Side-chain recognition between a minibinder and a DUF2642 protein

The site on this DUF2642 domain-containing protein from Bacillaceae mixes hydrophobic side chains with hydroxyls, charges and exposed backbone, spread over a helix and neighboring strands. A binder must cover the nonpolar surface while leaving each polar group a partner or access to water. All structures and binding effects described here are inferred by computation, not observed in experiments.

Target sequence: MISSVEPFLFQTLQSTLGQHVVIQTTKGSMRGRLTDVKPDHLTLQMEDATFLIRTQEIVWVLPKA

Starting minibinder, 88 residues: SKREKVEAFVKEMINILADLSKKAGKRLRRIVEEEDDEIDFENPRGAGLQILFAALFVLKKVPTKDEEAEDRTAQKLKDAYNEFMRKN

Predicted complex (target, then binder):
Amino acid sequence: MISSVEPFLFQTLQSTLGQHVVIQTTKGSMRGRLTDVKPDHLTLQMEDATFLIRTQEIVWVLPKA
Amino acid sequence: SKREKVEAFVKEMINILADLSKKAGKRLRRIVEEEDDEIDFENPRGAGLQILFAALFVLKKVPTKDEEAEDRTAQKLKDAYNEFMRKN
């Protein structure tokens, strides 16, 4: 049995591809453009770097335009 | 005003989470207060999505013993968001 939270969250994240986000992780907050969404990680594009962030490390996300 | 509509939505989402867990409601309130300058109150549709994400990630972190309560809470968040988007 699978909670509806994970599929809904995944679909909602996919709808925001290309947008700027603020992601709080267990190691600190990050800002960048959301360029990929996978079930187990997000890809965040910063000025000079691309980061893969595992969803299990995410505390919260605040997308901004 | 647009800001008042967004603030009302925030309160509704906080209350929905608080019905499941007071800590979850407080966490969403804290996130919104700390990121106030990152929320575009002049764009209700964009702000609505920002608040929905914050609420969903807060919900995901609730220690869950009751998947049905979690599902009901997720549905309430989704319904409130959809209604907010319909009005704006």

At the start, the binder's third helix lies against F8, L9, T12, L13 and T16 of the target helix and reaches the strand around W60. Its second helix meets target W60, R31 and K64, and its fourth runs past the target's N-terminal end. Each design makes one substitution in the current lead, the best design so far, and is compared with it.

The first design, E67D in the fourth helix, is expected to leave affinity about unchanged. The glutamate only grazes target M1, and the shorter aspartate finds no lasting partner. Binder E70 gains a hydrogen bond to target S3, with no evident net benefit.

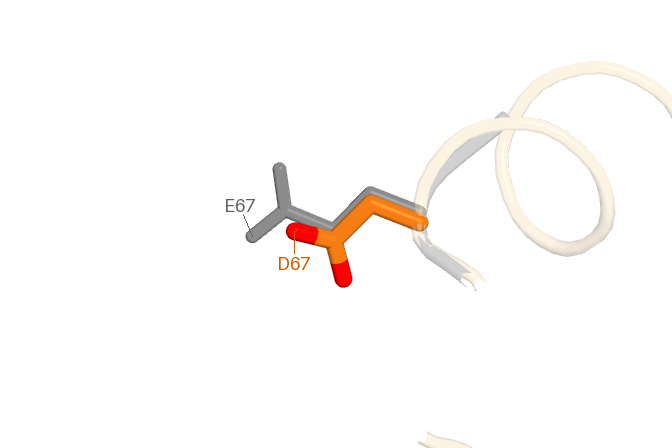
Close-up of E67D, with the old side chain gray and the new one orange; target residues, blue in these views, are here too distant to be drawn. The close-ups each come from a single predicted structure, whose polar contacts are dashed; the text goes by what most predictions agree on, which may be fewer bonds.

Q50Y, in the third helix, underperforms in silico. The glutamine rests against L62 on the target strand. The tyrosine variant cannot be placed reliably on the target, so its contacts offer no explanation.

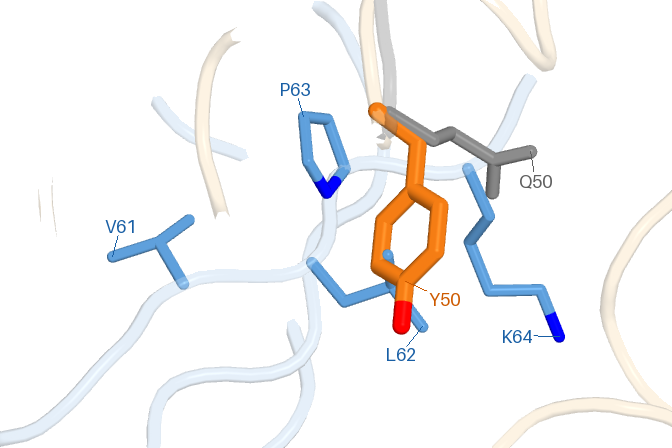
Q50Y laid onto the earlier design's pose, beside target V61, L62, P63 and K64.

With F53N, a turn along the same helix, the binder is about as likely to bind as before, by the model. Phenylalanine touches target L9, T12, L13, T16 and P63, whereas asparagine hydrogen-bonds to T12. The bond may offset the lost packing, or the ring may contribute less than its reach suggests.

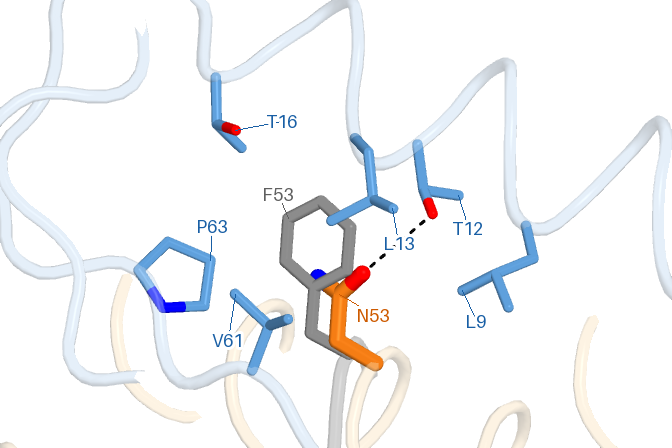
F53N among target L9, T12, L13, T16, V61 and P63.

D71H, in the fourth helix, makes no clear difference in silico. Aspartate hydrogen-bonds to target S3 and the backbone of S4. Histidine has a backbone hydrogen bond with S4 and leans against that residue, apparently an even exchange.

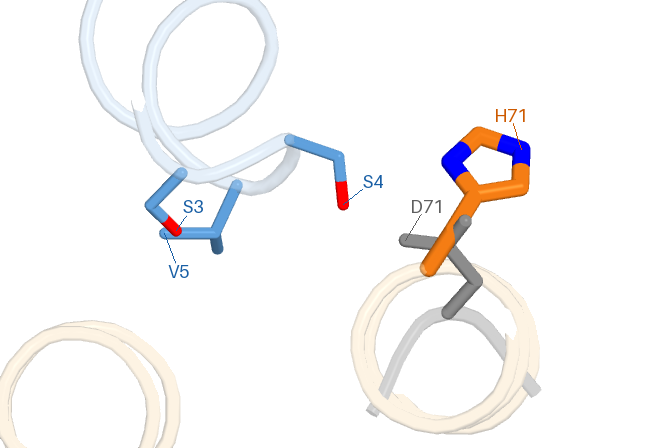
D71H beside target S3, S4 and V5.

G48A, in the third helix, is expected to bind about as well as the start, which remains the current lead. Neither residue holds a contact with the target. The binder shifts, with I39 taking over from I31 against target W60 and binder D40 reaching target L62, but gains and losses seem to cancel.

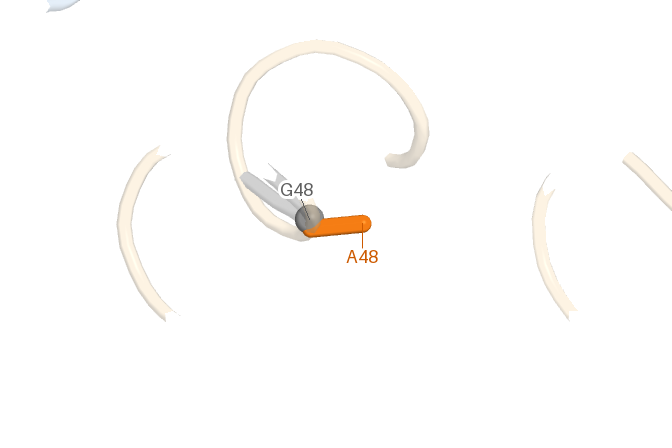
G48A, with no target residue near enough to be drawn.

A74L, in the fourth helix, is expected to enhance affinity greatly. Alanine scarcely reaches target S4 and V5, while leucine fits against both and extends to F8. The larger hydrocarbon probably fills a gap at the start of the target helix. Binder L52 leaves F8, but binder E67 settles against target M1 and I2, and binder E70 hydrogen-bonds to target S3. This design becomes the current lead.

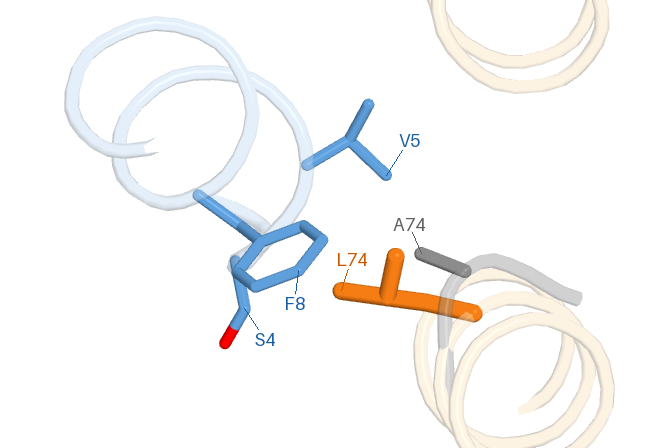
A74L beside target S4, V5 and F8.

The L74D design is expected to be a far weaker binder than the current lead. Leucine's contacts with target S4, V5 and F8 vanish, and the binder shifts, leaving the aspartate near target E6. Repulsion between the carboxylates plausibly compounds the loss of hydrophobic burial.

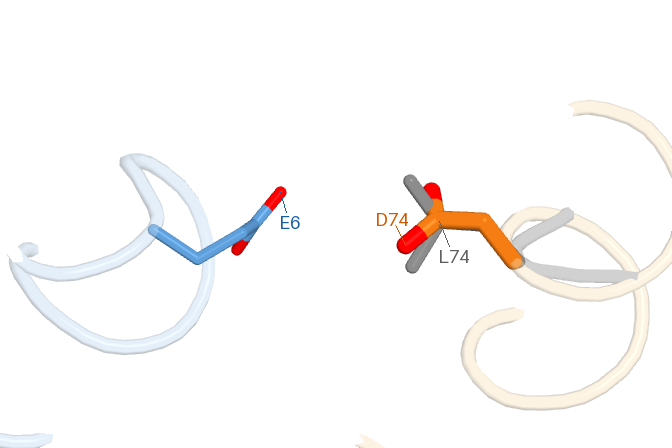
L74D with target E6.

In silico, L74F performs on a par with the current lead. The ring covers target S4, V5 and F8, as leucine does, which suggests that the patch accepts either aliphatic or aromatic bulk. Elsewhere, binder L52 regains F8 while binder F53 loses target T12 and T16. Leucine is retained.

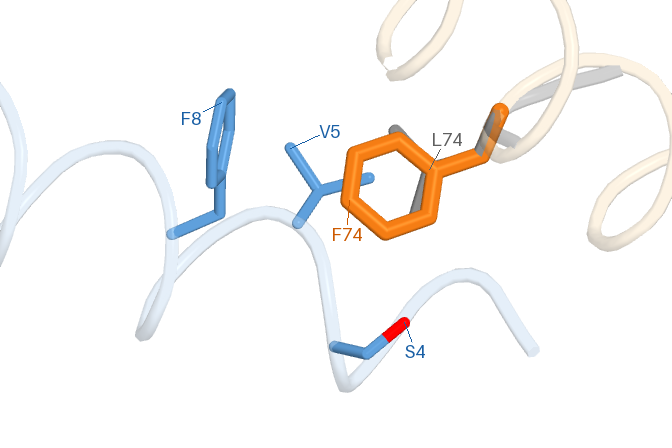
L74F beside target S4, V5 and F8.

L74K makes the design much less likely to bind, by the model. In a shifted pose, lysine forms a salt bridge with target E6 and gives up leucine's hold on S4, V5 and F8. As both charges fare badly here, the likely common cause is the loss of nonpolar packing, which an ion pair does not repay.

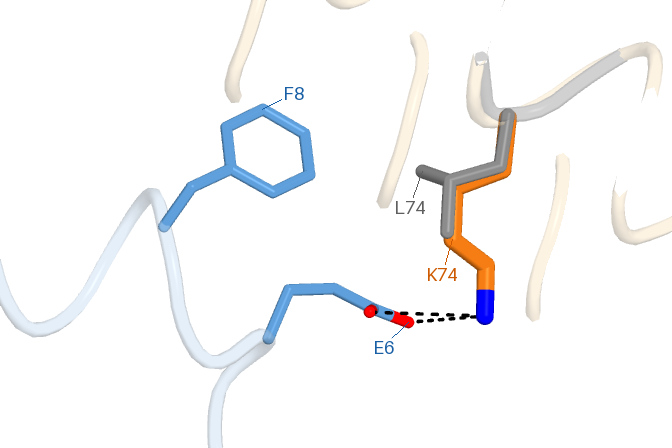
L74K with target E6 and F8.

L74T is expected to reduce affinity sharply. Threonine still touches target V5 and F8 and loses S4, a modest change for so large an effect. Its short, partly polar side chain probably buries less surface than leucine, and its branching next to the backbone is less suited to a helix.

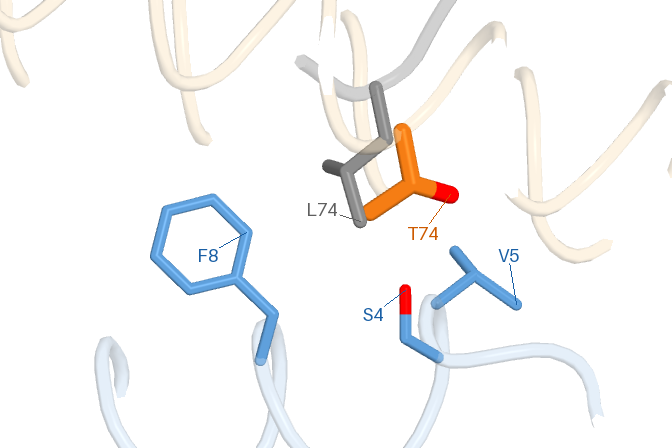
L74T beside target S4, V5 and F8.

L56H, in the third helix, underperforms by a wide margin in silico. Leucine lies against F8 and L9 of the target helix. Histidine keeps L9 but trades F8 for target E6, and as the binder shifts, its F53 and F57 lose contacts with that helix. A polar ring appears to be a poor match for this hydrophobic surface.

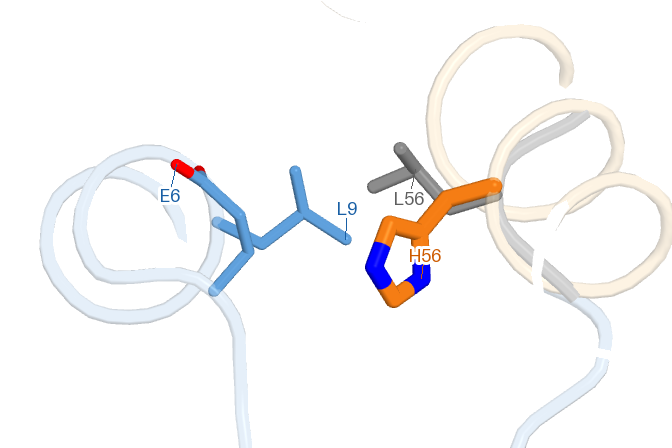
L56H with target E6 and L9.

A much weaker binder is expected from L56V. Valine keeps target L9 but no longer reaches F8, and binder K61 loses its hydrogen bond to the backbone of target I58. Since valine is also nonpolar, the position seems to need leucine's length and shape as well as its hydrophobicity.

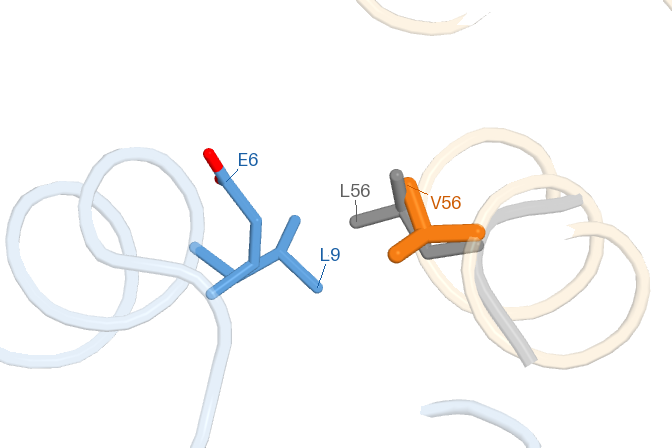
L56V with target E6 and L9.

By the model, L56R is less likely to bind than the current lead. Arginine loses target F8 but lies along V5 and L9, pairs with E6, and hydrogen-bonds to the target backbone at T55 and I58. The pose shifts, and binder F53 and F57 again lose contacts. The new bonds may explain why the penalty is smaller than with histidine or valine, yet they apparently cannot replace leucine's fit.

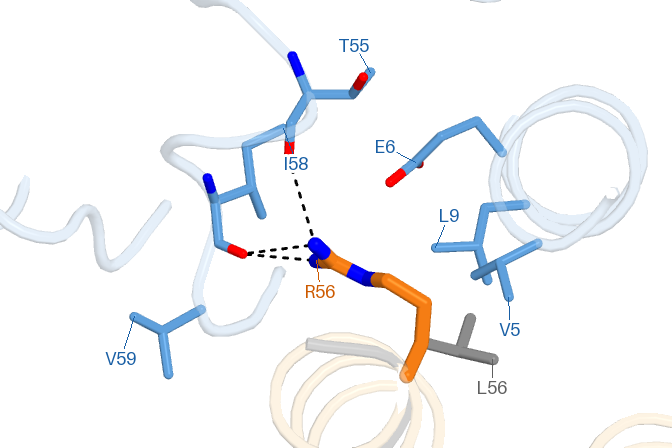
L56R among target V5, E6, L9, T55, I58 and V59.

E67L is expected to enhance affinity. With A74L in place, the glutamate touches target M1, I2 and S3 and hydrogen-bonds to the S3 backbone. Leucine gives up that bond and M1 but stays against I2 and S3. A hydrocarbon probably costs less to shield from water beside this largely nonpolar terminus than a carboxylate does. New contacts elsewhere, such as binder A54 with target W60, may also help. The current lead now carries A74L and E67L.

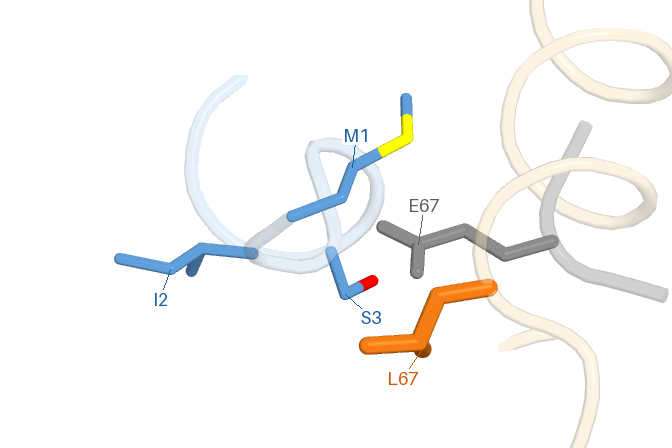
E67L beside target M1, I2 and S3.

E70M, a turn further along the fourth helix, is expected to reduce affinity. Glutamate hydrogen-bonds to target S3 and rests against V5, whereas methionine only brushes them. Binder K61 also loses its bond to the backbone of target I58. The carboxylate seems to do specific work here that a nonpolar chain of similar length cannot.

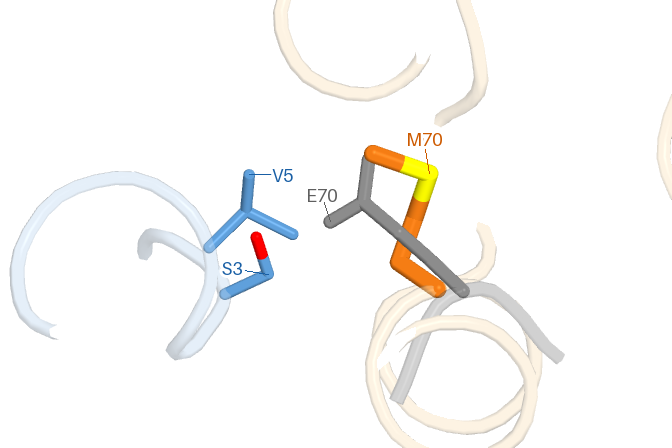
E70M with target S3 and V5.

F53L outperforms the current lead in silico. Phenylalanine here spans target L9, T12, L13, T16, W60 and V61, while leucine sits more compactly against T12, L13 and P63. Binder E38 gains a salt bridge to target R31 and a backbone hydrogen bond with target K64, so the smaller side chain may let the second helix seat better. F53L is carried forward with A74L and E67L.

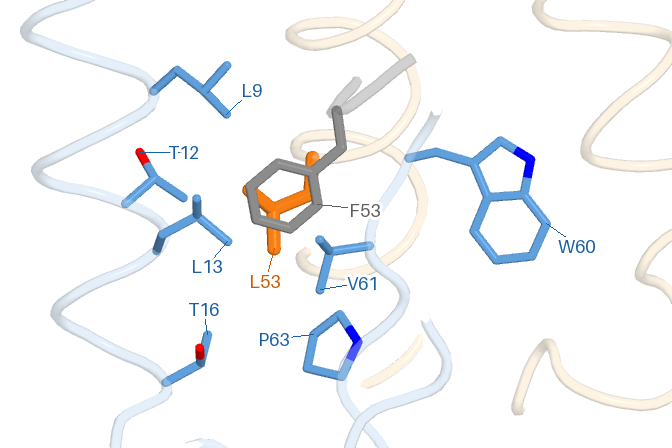
F53L among target L9, T12, L13, T16, W60, V61 and P63.

Little change in affinity is expected from L53V, and leucine stays. Valine keeps target P63 and exchanges T12 and L13 for V61 on the target strand. Together with the asparagine result, this suggests a tolerant position with some preference for compact aliphatic side chains.

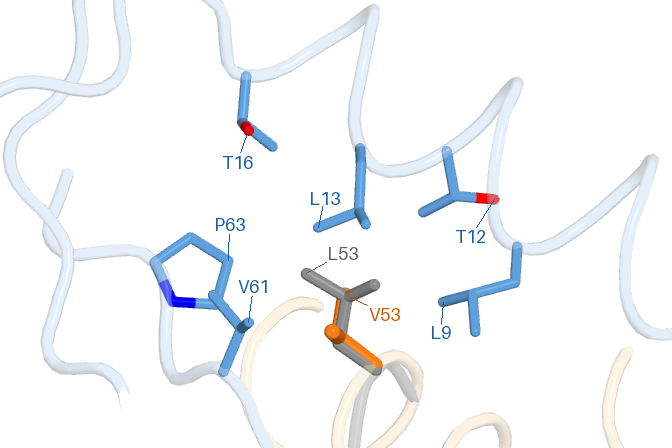
L53V among target L9, T12, L13, T16, V61 and P63.

The L74P design is expected to be a weaker binder. Proline touches target S4 and V5, just as leucine does in the current lead, but binder L67 loses target M1 and binder E70 loses target S3 and V5. Lacking a backbone amide hydrogen, proline probably distorts the fourth helix and displaces these neighbors.

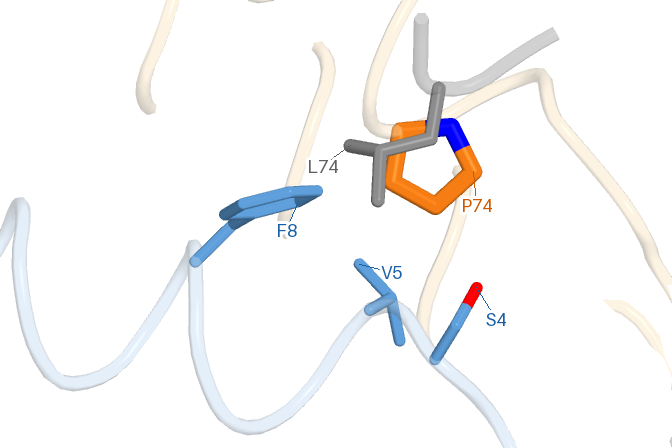
L74P beside target S4, V5 and F8.

The best design overall combines F53L, E67L and A74L. It is expected to be a far stronger binder than the start, and its interface is predicted with confidence.

Final sequence: SKREKVEAFVKEMINILADLSKKAGKRLRRIVEEEDDEIDFENPRGAGLQILLAALFVLKKVPTKDLEAEDRTLQKLKDAYNEFMRKN

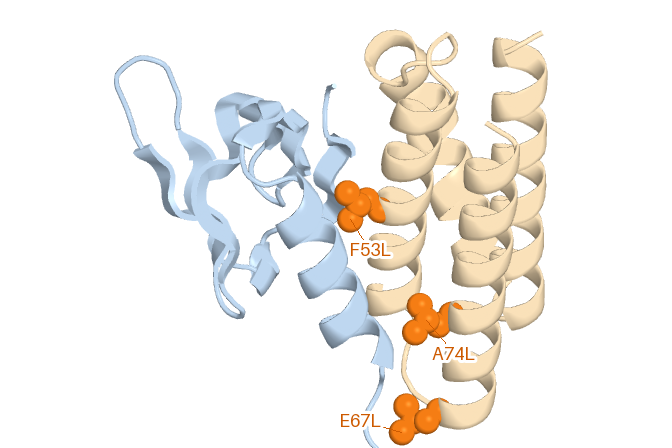
The final complex, with the target pale blue, the binder pale orange and the side chains that differ from the start as orange spheres.

The predictions favor a binder that covers the target's first helix with well-fitted hydrophobic side chains. Binder positions 56 and 74 are the most sensitive of those tested. Position 56 prefers leucine against target F8 and L9, and position 74 prefers leucine or phenylalanine near target S4, V5 and F8. Leucine suits binder position 67 beside the target's N-terminus, and leucine or valine suits position 53, between the target's helix and strand. Binder F57, never varied, also spans those two elements.

Around this core, the predictions favor keeping binder E70 at target S3 and binder Q50 at target L62 and P63. The modelled salt bridges from binder E38 to target R31 and K64 add to the polar rim, though no substitution tests them. The choices to avoid are charged or short side chains at binder positions 56 and 74, histidine at 56, proline at 74, methionine at 70 and tyrosine at 50. A salt bridge to target E6 is predicted to be a poor trade for the hydrophobic fit at either 56 or 74.